# Designing a minibinder for a pierisin-like protein

How can a small protein grip a surface that mixes flexible, charged side chains with oily ones? Charges need partners to offset the water they lose, while nonpolar groups need a close fit. The target here, a Streptomyces pierisin-like domain-containing protein (possibly just one domain), offers such a site, rich in arginine, lysine and isoleucine.

Target sequence: MSPCRQAVAEDFGVARKAVIEPKVVYRGDTRPPELVFENGFSPKGTNEDIRKYSLYDTPSNWVGTSKSVSEAGNFPQSARGRGTWVYEIRGAGYGVDVNRSLGGAIRSWINGTGFPSEREVIFRSIDPSNIVRAEYWRYGRPTGEIIENPGYIE

Starting 64-residue binder: MLTKKEQKKIYQEFLNSVDKREKEVFDEYEVNGDDDKYDEEYDELVETVKKELKELKKYLKENS

Predicted complex (target, then binder):
């Protein structure tokens, strides 16, 4: 049973308005498809403070995604041209829109960290069956190398 | 020429305008519940503000 909007809002401690159900989100990640298609995405930390996360990228108790494929693919690269996989995710259910959750978020970004152009949506986890495909990106551009997830369930 | 006080007032009025427009986007969503429209309007607001801020900073610099 997938959590409803109200349950997600209560879980993350955010206003109901901050909870959305995006049709598609994307996540850039250096882990390859053979791991991600098996395991999905799980949190890397225990932080529950969304403002701290948005300012400092603190290892947190959620999975970060973006509504923008270009933001997901624009992951920092190593000096040696290291690429990243961009995962297309559909049907993940309700997540928290970071900008909506911060209240007056645009002013906050202007004064501290810039604009909230990342269009970030956070989830407690991403199930492997919600991952559609992976596309390899280098230098902030898609390479065209695409691997479909046979475990995706529409 | 603008004094430092005038520059701060102009900047603060800009920030207040951003807050008001952001609140208007949220309030409209509260009424209609249309996630796609909200996403479109919020993204448009962010891009507009980025452009406005760049222009405002240039204006303040040129008139200091």
């Amino acid at each position: 049973m997938s959590p409803c909007r109200q349950a997600v809002a209560e879980d993350f401690g955010v206003a109901r308005k901050a909870v959305i159900e995006p049709k598609v989100v994307y996540r850039g990640d250096t882990r390859p498809p053979e791991l991600v298609f098996e395991n999905g995405f799980s949190p890397k930390g225990t932080n529950e403070d969304i403002r701290k996360y948005s300012l400092y990228d603190t290892p947190s108790n959620w999975v970060g995604t973006s509504k923008s494929v270009s933001e997901a693919g624009n992951f920092p690269q190593s000096a040696r041209g290291r690429g990243t996989w961009v995962y297309e995710i559909r049907g993940a259910g309700y997540g928290v829109d970071v900008n909506r959750s911060l209240g007056g978020a645009i002013r906050s970004w202007i004064n501290g960290t810039g604009f909230p152009s990342e269009r970030e949506v956070i989830f407690r986890s991403i199930d492997p069956s919600n991952i559609v495909r992976a596309e390899y990106w280098r230098y902030g551009r898609p390479t065209g190398e695409i691997i479909e997830n046979p475990g995706y369930i529409e | 020429m603008l004094t430092k006080k005038e520059q701060k007032k102009i900047y603060q009025e800009f920030l207040n305008s951003v807050d008001k427009r952001e609140k208007e986007v949220f309030d409209e969503y509260e009424v209609n519940g249309d996630d796609d429209k909200y996403d479109e309007e919020y993204d448009e607001l962010v891009e507009t503000v980025k452009k406005e801020l760049k222009e405002l900073k240039k204006y303040l610099k040129e008139n200091s």

All structures and outcomes are computed rather than measured, so read every binding effect as a prediction. Each trial modifies the best design so far and is compared with it; substitutions carry forward only where stated. Residues belong to the binder unless labelled as the target's.

## Trial 1

Problem: F26 in helix 1 rests against target R100, and L45 in helix 2 against target I106. What do F26W and L45F do?

Solution: Computed binding goes down. The variant has no reliable pose. Extra bulk may crowd the interface, though neither substitution is tested alone.

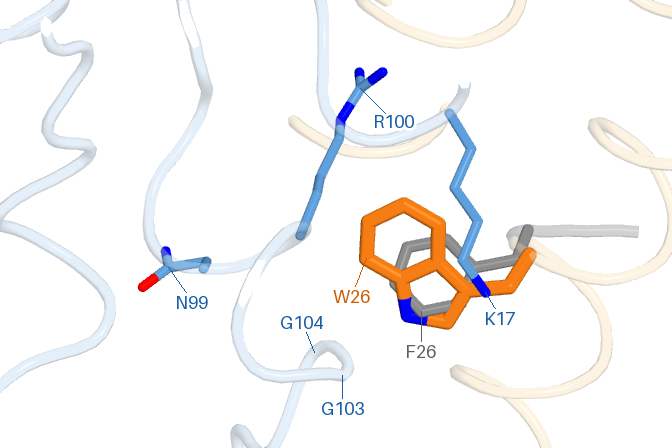
F26W near target K17, N99 and R100, with the old side chain gray, the new one orange and target residues blue. The close-ups each come from a single predicted structure, whose polar contacts are dashed; only those that persist from model to model count as bonds in the text.

## Trial 2

Problem: D19 forms a salt bridge with target R107, E22 hydrogen-bonds to the target A105 backbone, and L53 touches target I110. How do D19W, E22H and L53E fare?

Solution: They are strongly disfavored by the calculation. Placement becomes uncertain, plausibly because two interacting carboxylates disappear while a charge arrives beside an isoleucine.

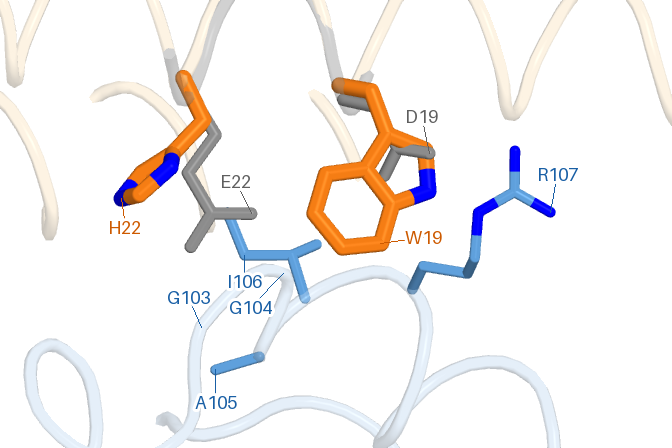
E22H and D19W near target G104, A105 and R107, with the variant overlaid on the earlier pose.

## Trial 3

Problem: In helix 2, Y42 lies against target N99 and I106, and D43 pairs with target R119. What follows from Y42T and D43Y?

Solution: The modelled interface deteriorates. No dependable pose emerges. Threonine covers less surface and tyrosine cannot replace a charge, so either could be responsible.

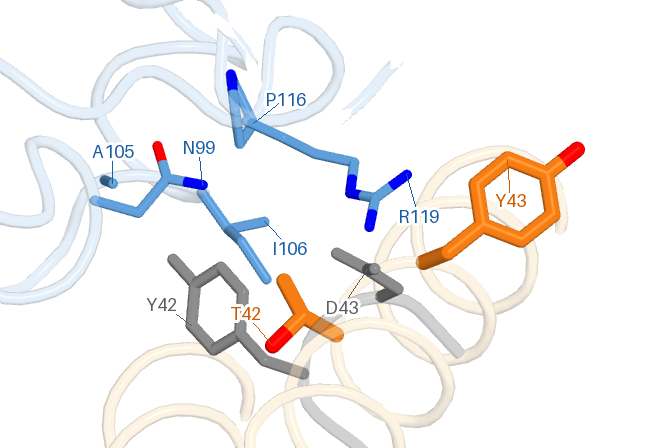
Y42T and D43Y near target N99, I106 and R119.

## Trial 4

Problem: D27 has no steady partner, while L45 touches target I106. What about D27S with L45M?

Solution: The pair is expected to reduce affinity. With the pose unresolved, lost negative charge and a more flexible side chain are only possible explanations.

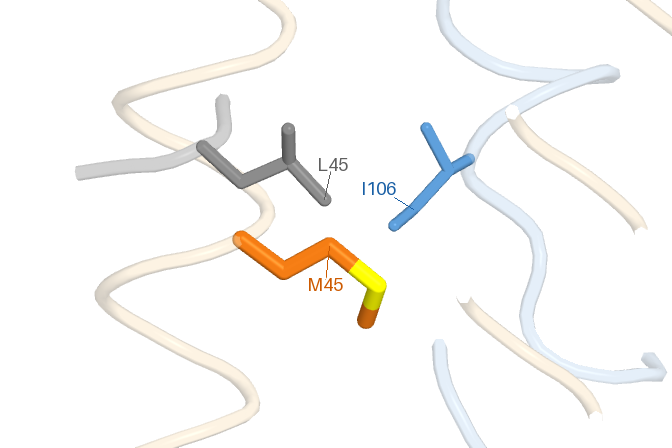
L45M beside target I106.

## Trial 5

Problem: Y11 grazes target I110 and N111, F26 meets target R100, and Y42 meets target N99 and I106. How do Y11D, F26L and Y42F affect binding?

Solution: Computed binding falls sharply. The binder cannot be placed reliably. Losing two aromatic rings and the Y42 hydroxyl may strip away too much contact surface.

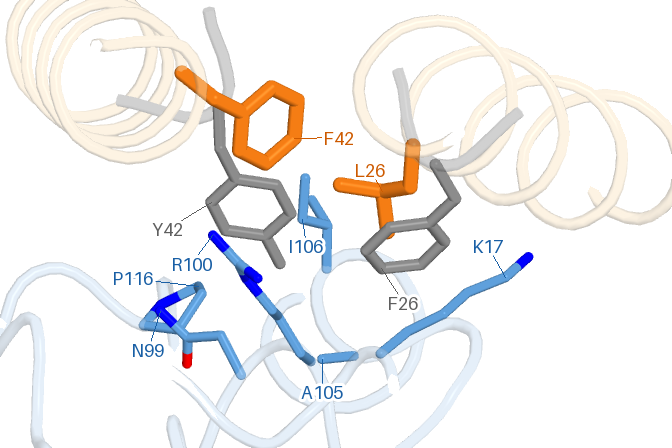
Y42F and F26L near target N99, R100 and I106, with the variant overlaid on the earlier pose.

## Trial 6

Problem: D27 lacks a steady contact, whereas Y29 hydrogen-bonds to target R5 and leans on target K17. What do D27E and Y29G do?

Solution: The calculation disfavors them. Neither new residue holds a contact, and E30 loses its salt bridge to target K17. Glycine may also loosen the end of helix 1.

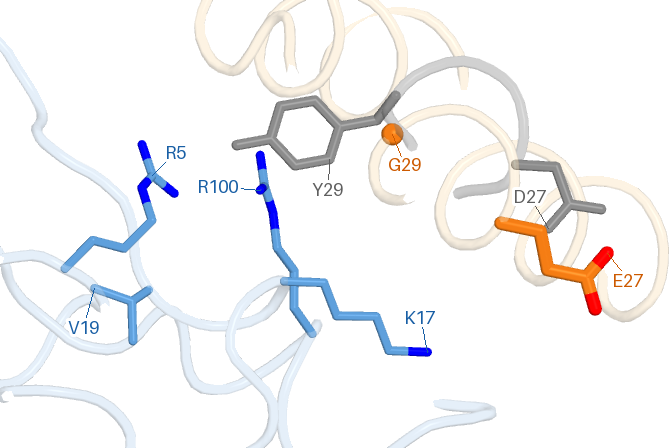
Y29G and D27E near target R5 and K17.

## Trial 7

Problem: D19, in helix 1, pairs with target R107. What happens with D19N alone?

Solution: Predicted affinity drops. No trustworthy pose remains. Asparagine is similar in size but neutral, suggesting that the charge matters.

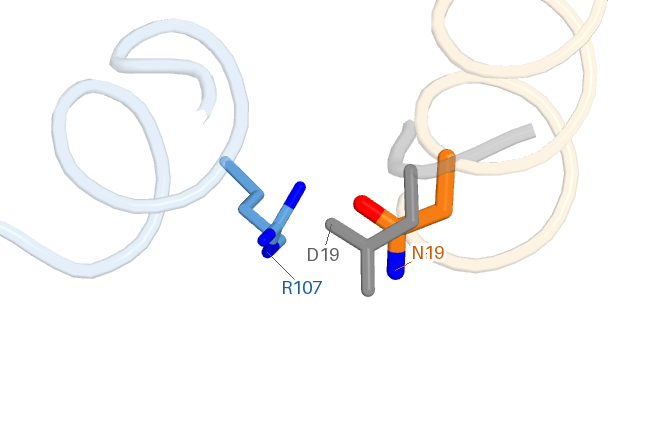
D19N beside target R107.

## Trial 8

Problem: Consider the same salt bridge between D19 and target R107. What does D19E do?

Solution: The modelled interface deteriorates greatly. The pose is uncertain despite the preserved charge, so the extra methylene probably misplaces the carboxylate.

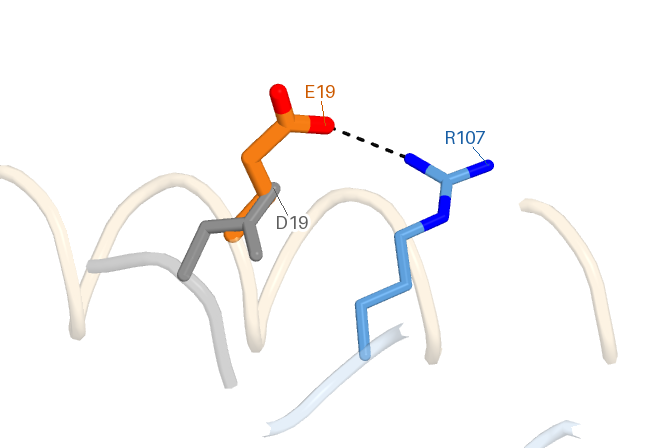
D19E beside target R107.

## Trial 9

Problem: Loop residue E30 pairs with target K17, and V46 in helix 2 touches target I106. How do E30L and V46S fare?

Solution: They are expected to reduce affinity substantially. No clear pose results. Both plausibly mismatch their partners, setting an oily group against a charge and a hydroxyl against an oily group.

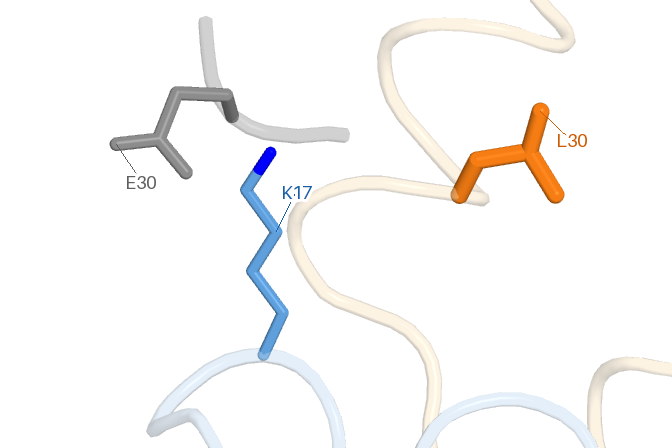
E30L near target K17, with the variant overlaid on the earlier pose.

## Trial 10

Problem: In helix 2, D36 has no steady partner, while Y38 hydrogen-bonds to target R100. What follows from D36S and Y38F?

Solution: Computed binding goes down. S36 stays unengaged, and F38 touches target R100 without the hydrogen bond. F26 gains contact with target K17, but E22 loses its bond to the target A105 backbone and D43 its bridge to target R119. These polar losses may explain the decline.

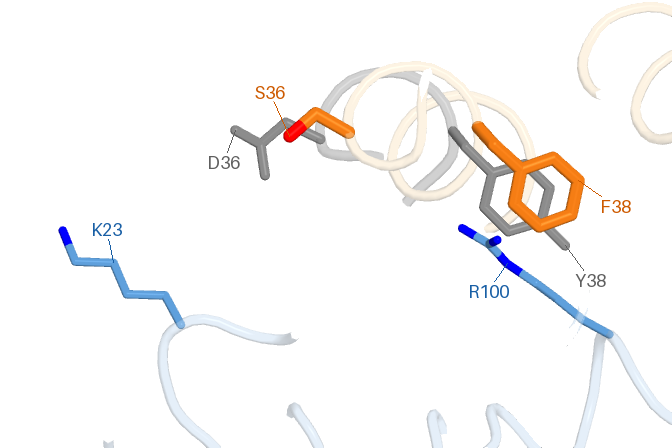
Y38F and D36S near target K23 and R100.

## Trial 11

Problem: E30 pairs with target K17, and L53 in helix 2 touches target I110. What do E30D and L53Y do?

Solution: The modelled interface improves, and both carry forward. D30 only brushes target K17 and R100, while Y53 keeps the contact with target I110. D35 loses its bridge to target R100, but Y38 gains a hydrogen bond to target D97 and D39 escapes that residue's like charge. Reduced repulsion may help, though neither substitution can be credited alone.

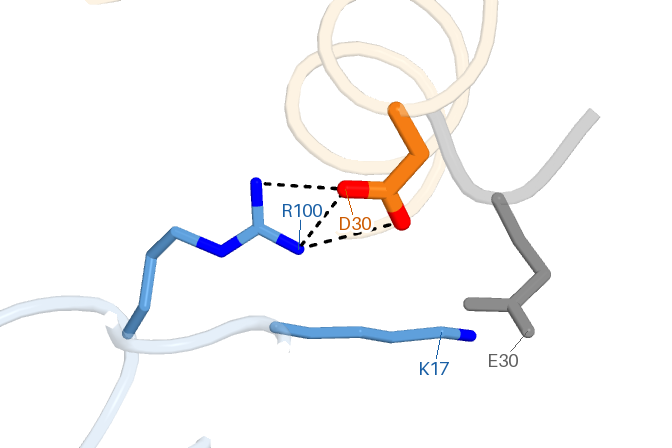
E30D near target K17 and R100.

## Trial 12

Problem: F26 now touches target N99 and R100, while L45 and V49 meet target I106. How do F26Y, L45I and V49I fare?

Solution: The trio is disfavored by the calculation. Y26 trades target N99 for target K17, and both isoleucines still reach target I106. Y38 loses its bond to target D97 and Y42 its contact with target P116, suggesting a subtly shifted fit.

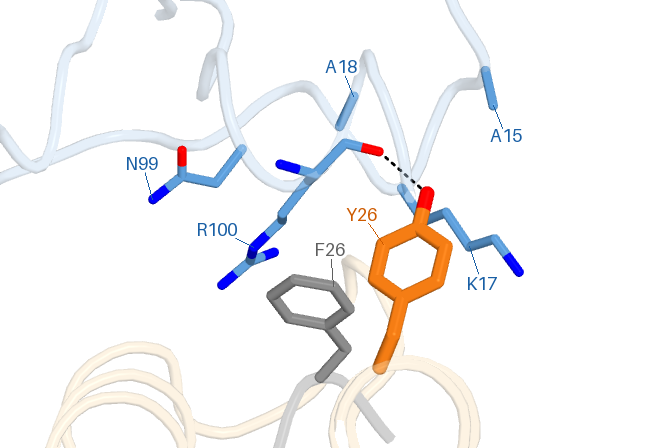
F26Y near target K17, N99 and R100.

## Trial 13

Problem: D19 still pairs with target R107. What does D19E do in this updated background?

Solution: Computed binding drops steeply. Again no reliable pose appears, reinforcing the inference that side-chain length matters here.

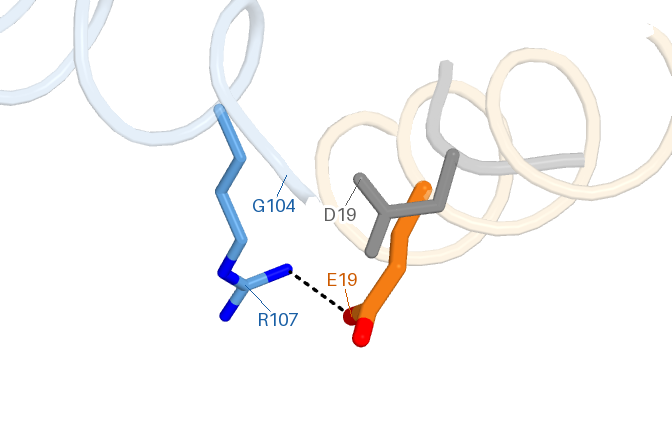
D19E near target G104 and R107.

## Trial 14

Problem: Q12 grazes target R107, F26 touches target N99 and R100, and K50 lies against target W109. What about Q12G, F26Y and K50Q?

Solution: Together they are expected to reduce affinity greatly. G12 has no steady partner, Y26 contacts only target K17, and Q50 stays on target W109. Some contacts form elsewhere, including a bridge from D39 to target R100, but Y26's shift and a helix-weakening glycine may outweigh them.

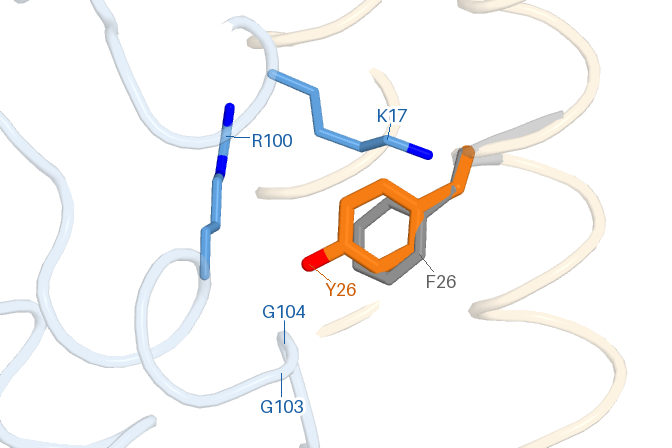
F26Y near target K17 and R100, with the old binder overlaid on the new pose.

## Trial 15

Problem: In helix 1, Q12 grazes target R107 and E28 has no steady partner; in helix 2, D35 pairs with target K67. What do Q12E, E28K and D35E do?

Solution: The calculation favors them, and all carry forward. E12 forms a salt bridge with target R107, while K28 remains unengaged. E35 bridges target K67 and R100 and touches target I20, and Y11 gains a hydrogen bond to target N111. The added charge pairs plausibly outweigh E35's closeness to negatively charged target D97.

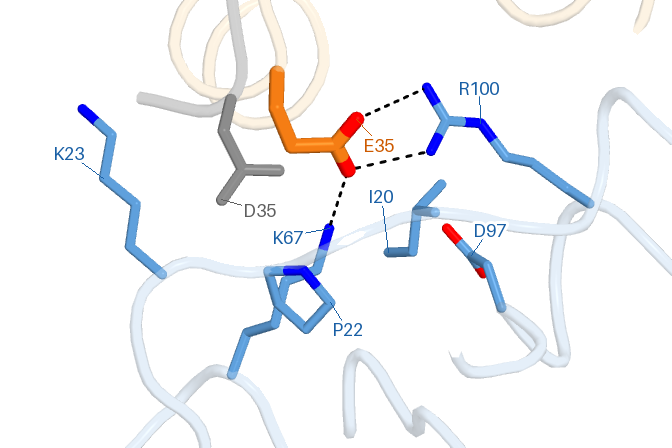
D35E near target I20, K67, D97 and R100.

## Trial 16

Problem: E12 pairs with target R107, D30 touches target K17, and Y38 rests on target R100. How do E12D, D30N and Y38S fare?

Solution: The modelled interface deteriorates. D12 loses the salt bridge, probably for lack of reach. N30 keeps its contact and S38 hydrogen-bonds to target R100, but E35 loses its bridge to target K67. D39 gains one to target R100 while nearing the like charge of target D97.

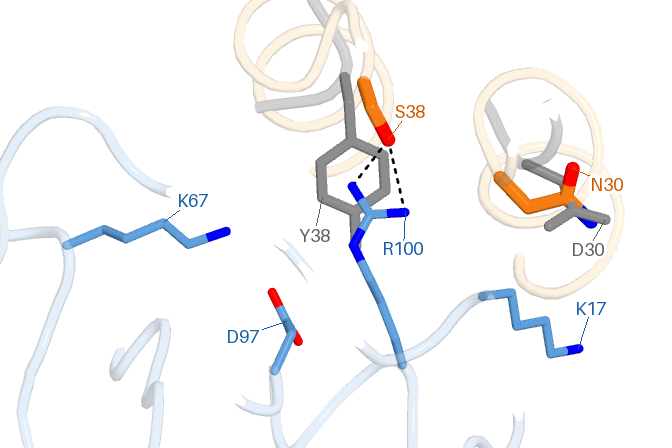
Y38S and D30N near target K17, K67 and R100.

## Trial 17

Problem: F26 touches target N99 and R100, D30 target K17, and L45 target I106. What follows from F26T, D30E and L45M?

Solution: Computed binding goes down. E30 and M45 keep their partners, but T26 reaches only target K17, and E22 loses a hydrogen bond to the target G104 backbone. Removing the ring from target R100 is one plausible cost.

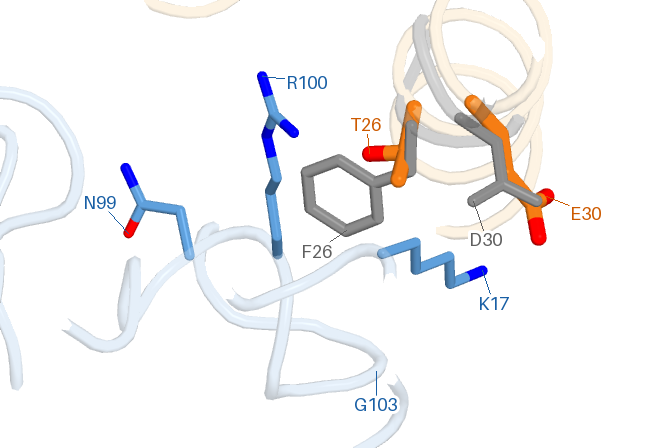
F26T and D30E near target K17, N99 and R100.

## Trial 18

Problem: K23, in helix 1, has no steady contact. What does K23E do?

Solution: It is expected to enhance affinity and is kept. E23 forms a salt bridge with target K17, and D30 gains one with target R5, although F14 leaves target I110 and Y42 leaves target N99. This lone substitution earns the credit, probably by bringing a complementary charge to a positive patch.

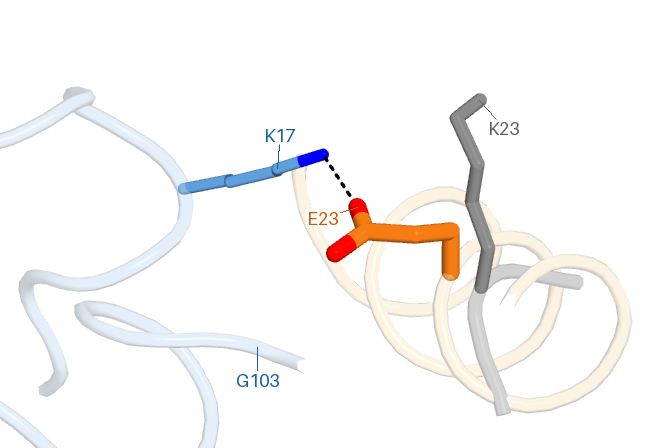
K23E near target K17 and G103.

## What this target wants

The overall best design carries Q12E, K23E, E28K, E30D, D35E and L53Y. The calculation strongly favors it over the start and models its interface with confidence.

Final sequence: MLTKKEQKKIYEEFLNSVDKREEEVFDKYDVNGDEDKYDEEYDELVETVKKEYKELKKYLKENS

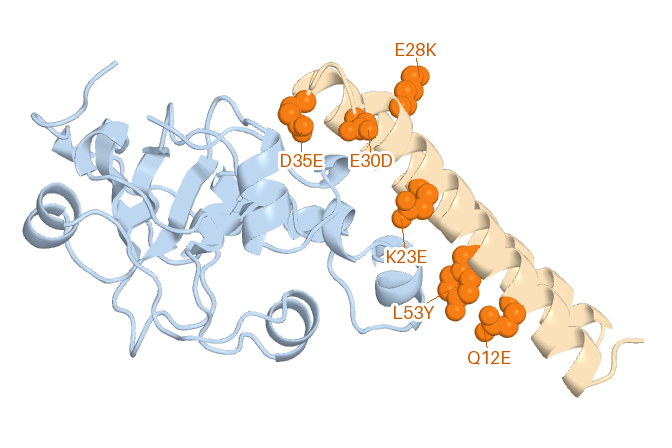
The final complex, with the target pale blue, the binder pale orange and side chains that differ from the start as orange spheres.

The predictions favor acidic side chains that reach the target's positive groups: E12 and D19 for target R107, E23 and D27 for target K17, D30 for target R5 and R16, E35 for target K67 and R100, and D39 for target K67. E22 hydrogen-bonds to the target backbone from G104 to I106, Y11 to target N111, and N16 to target R107.

They also favor keeping the close packing: V18, Y42, L45, V46 and V49 around target I106, L15 and Y53 on target I110, and the rings of F26 and Y38 against target R100.

The clearest thing to avoid is neutralizing or lengthening D19. More tentatively, since these changes came in combinations, the predictions discourage replacing F26 or L45, introducing glycine into helix 1, and placing polar residues against the target's isoleucines.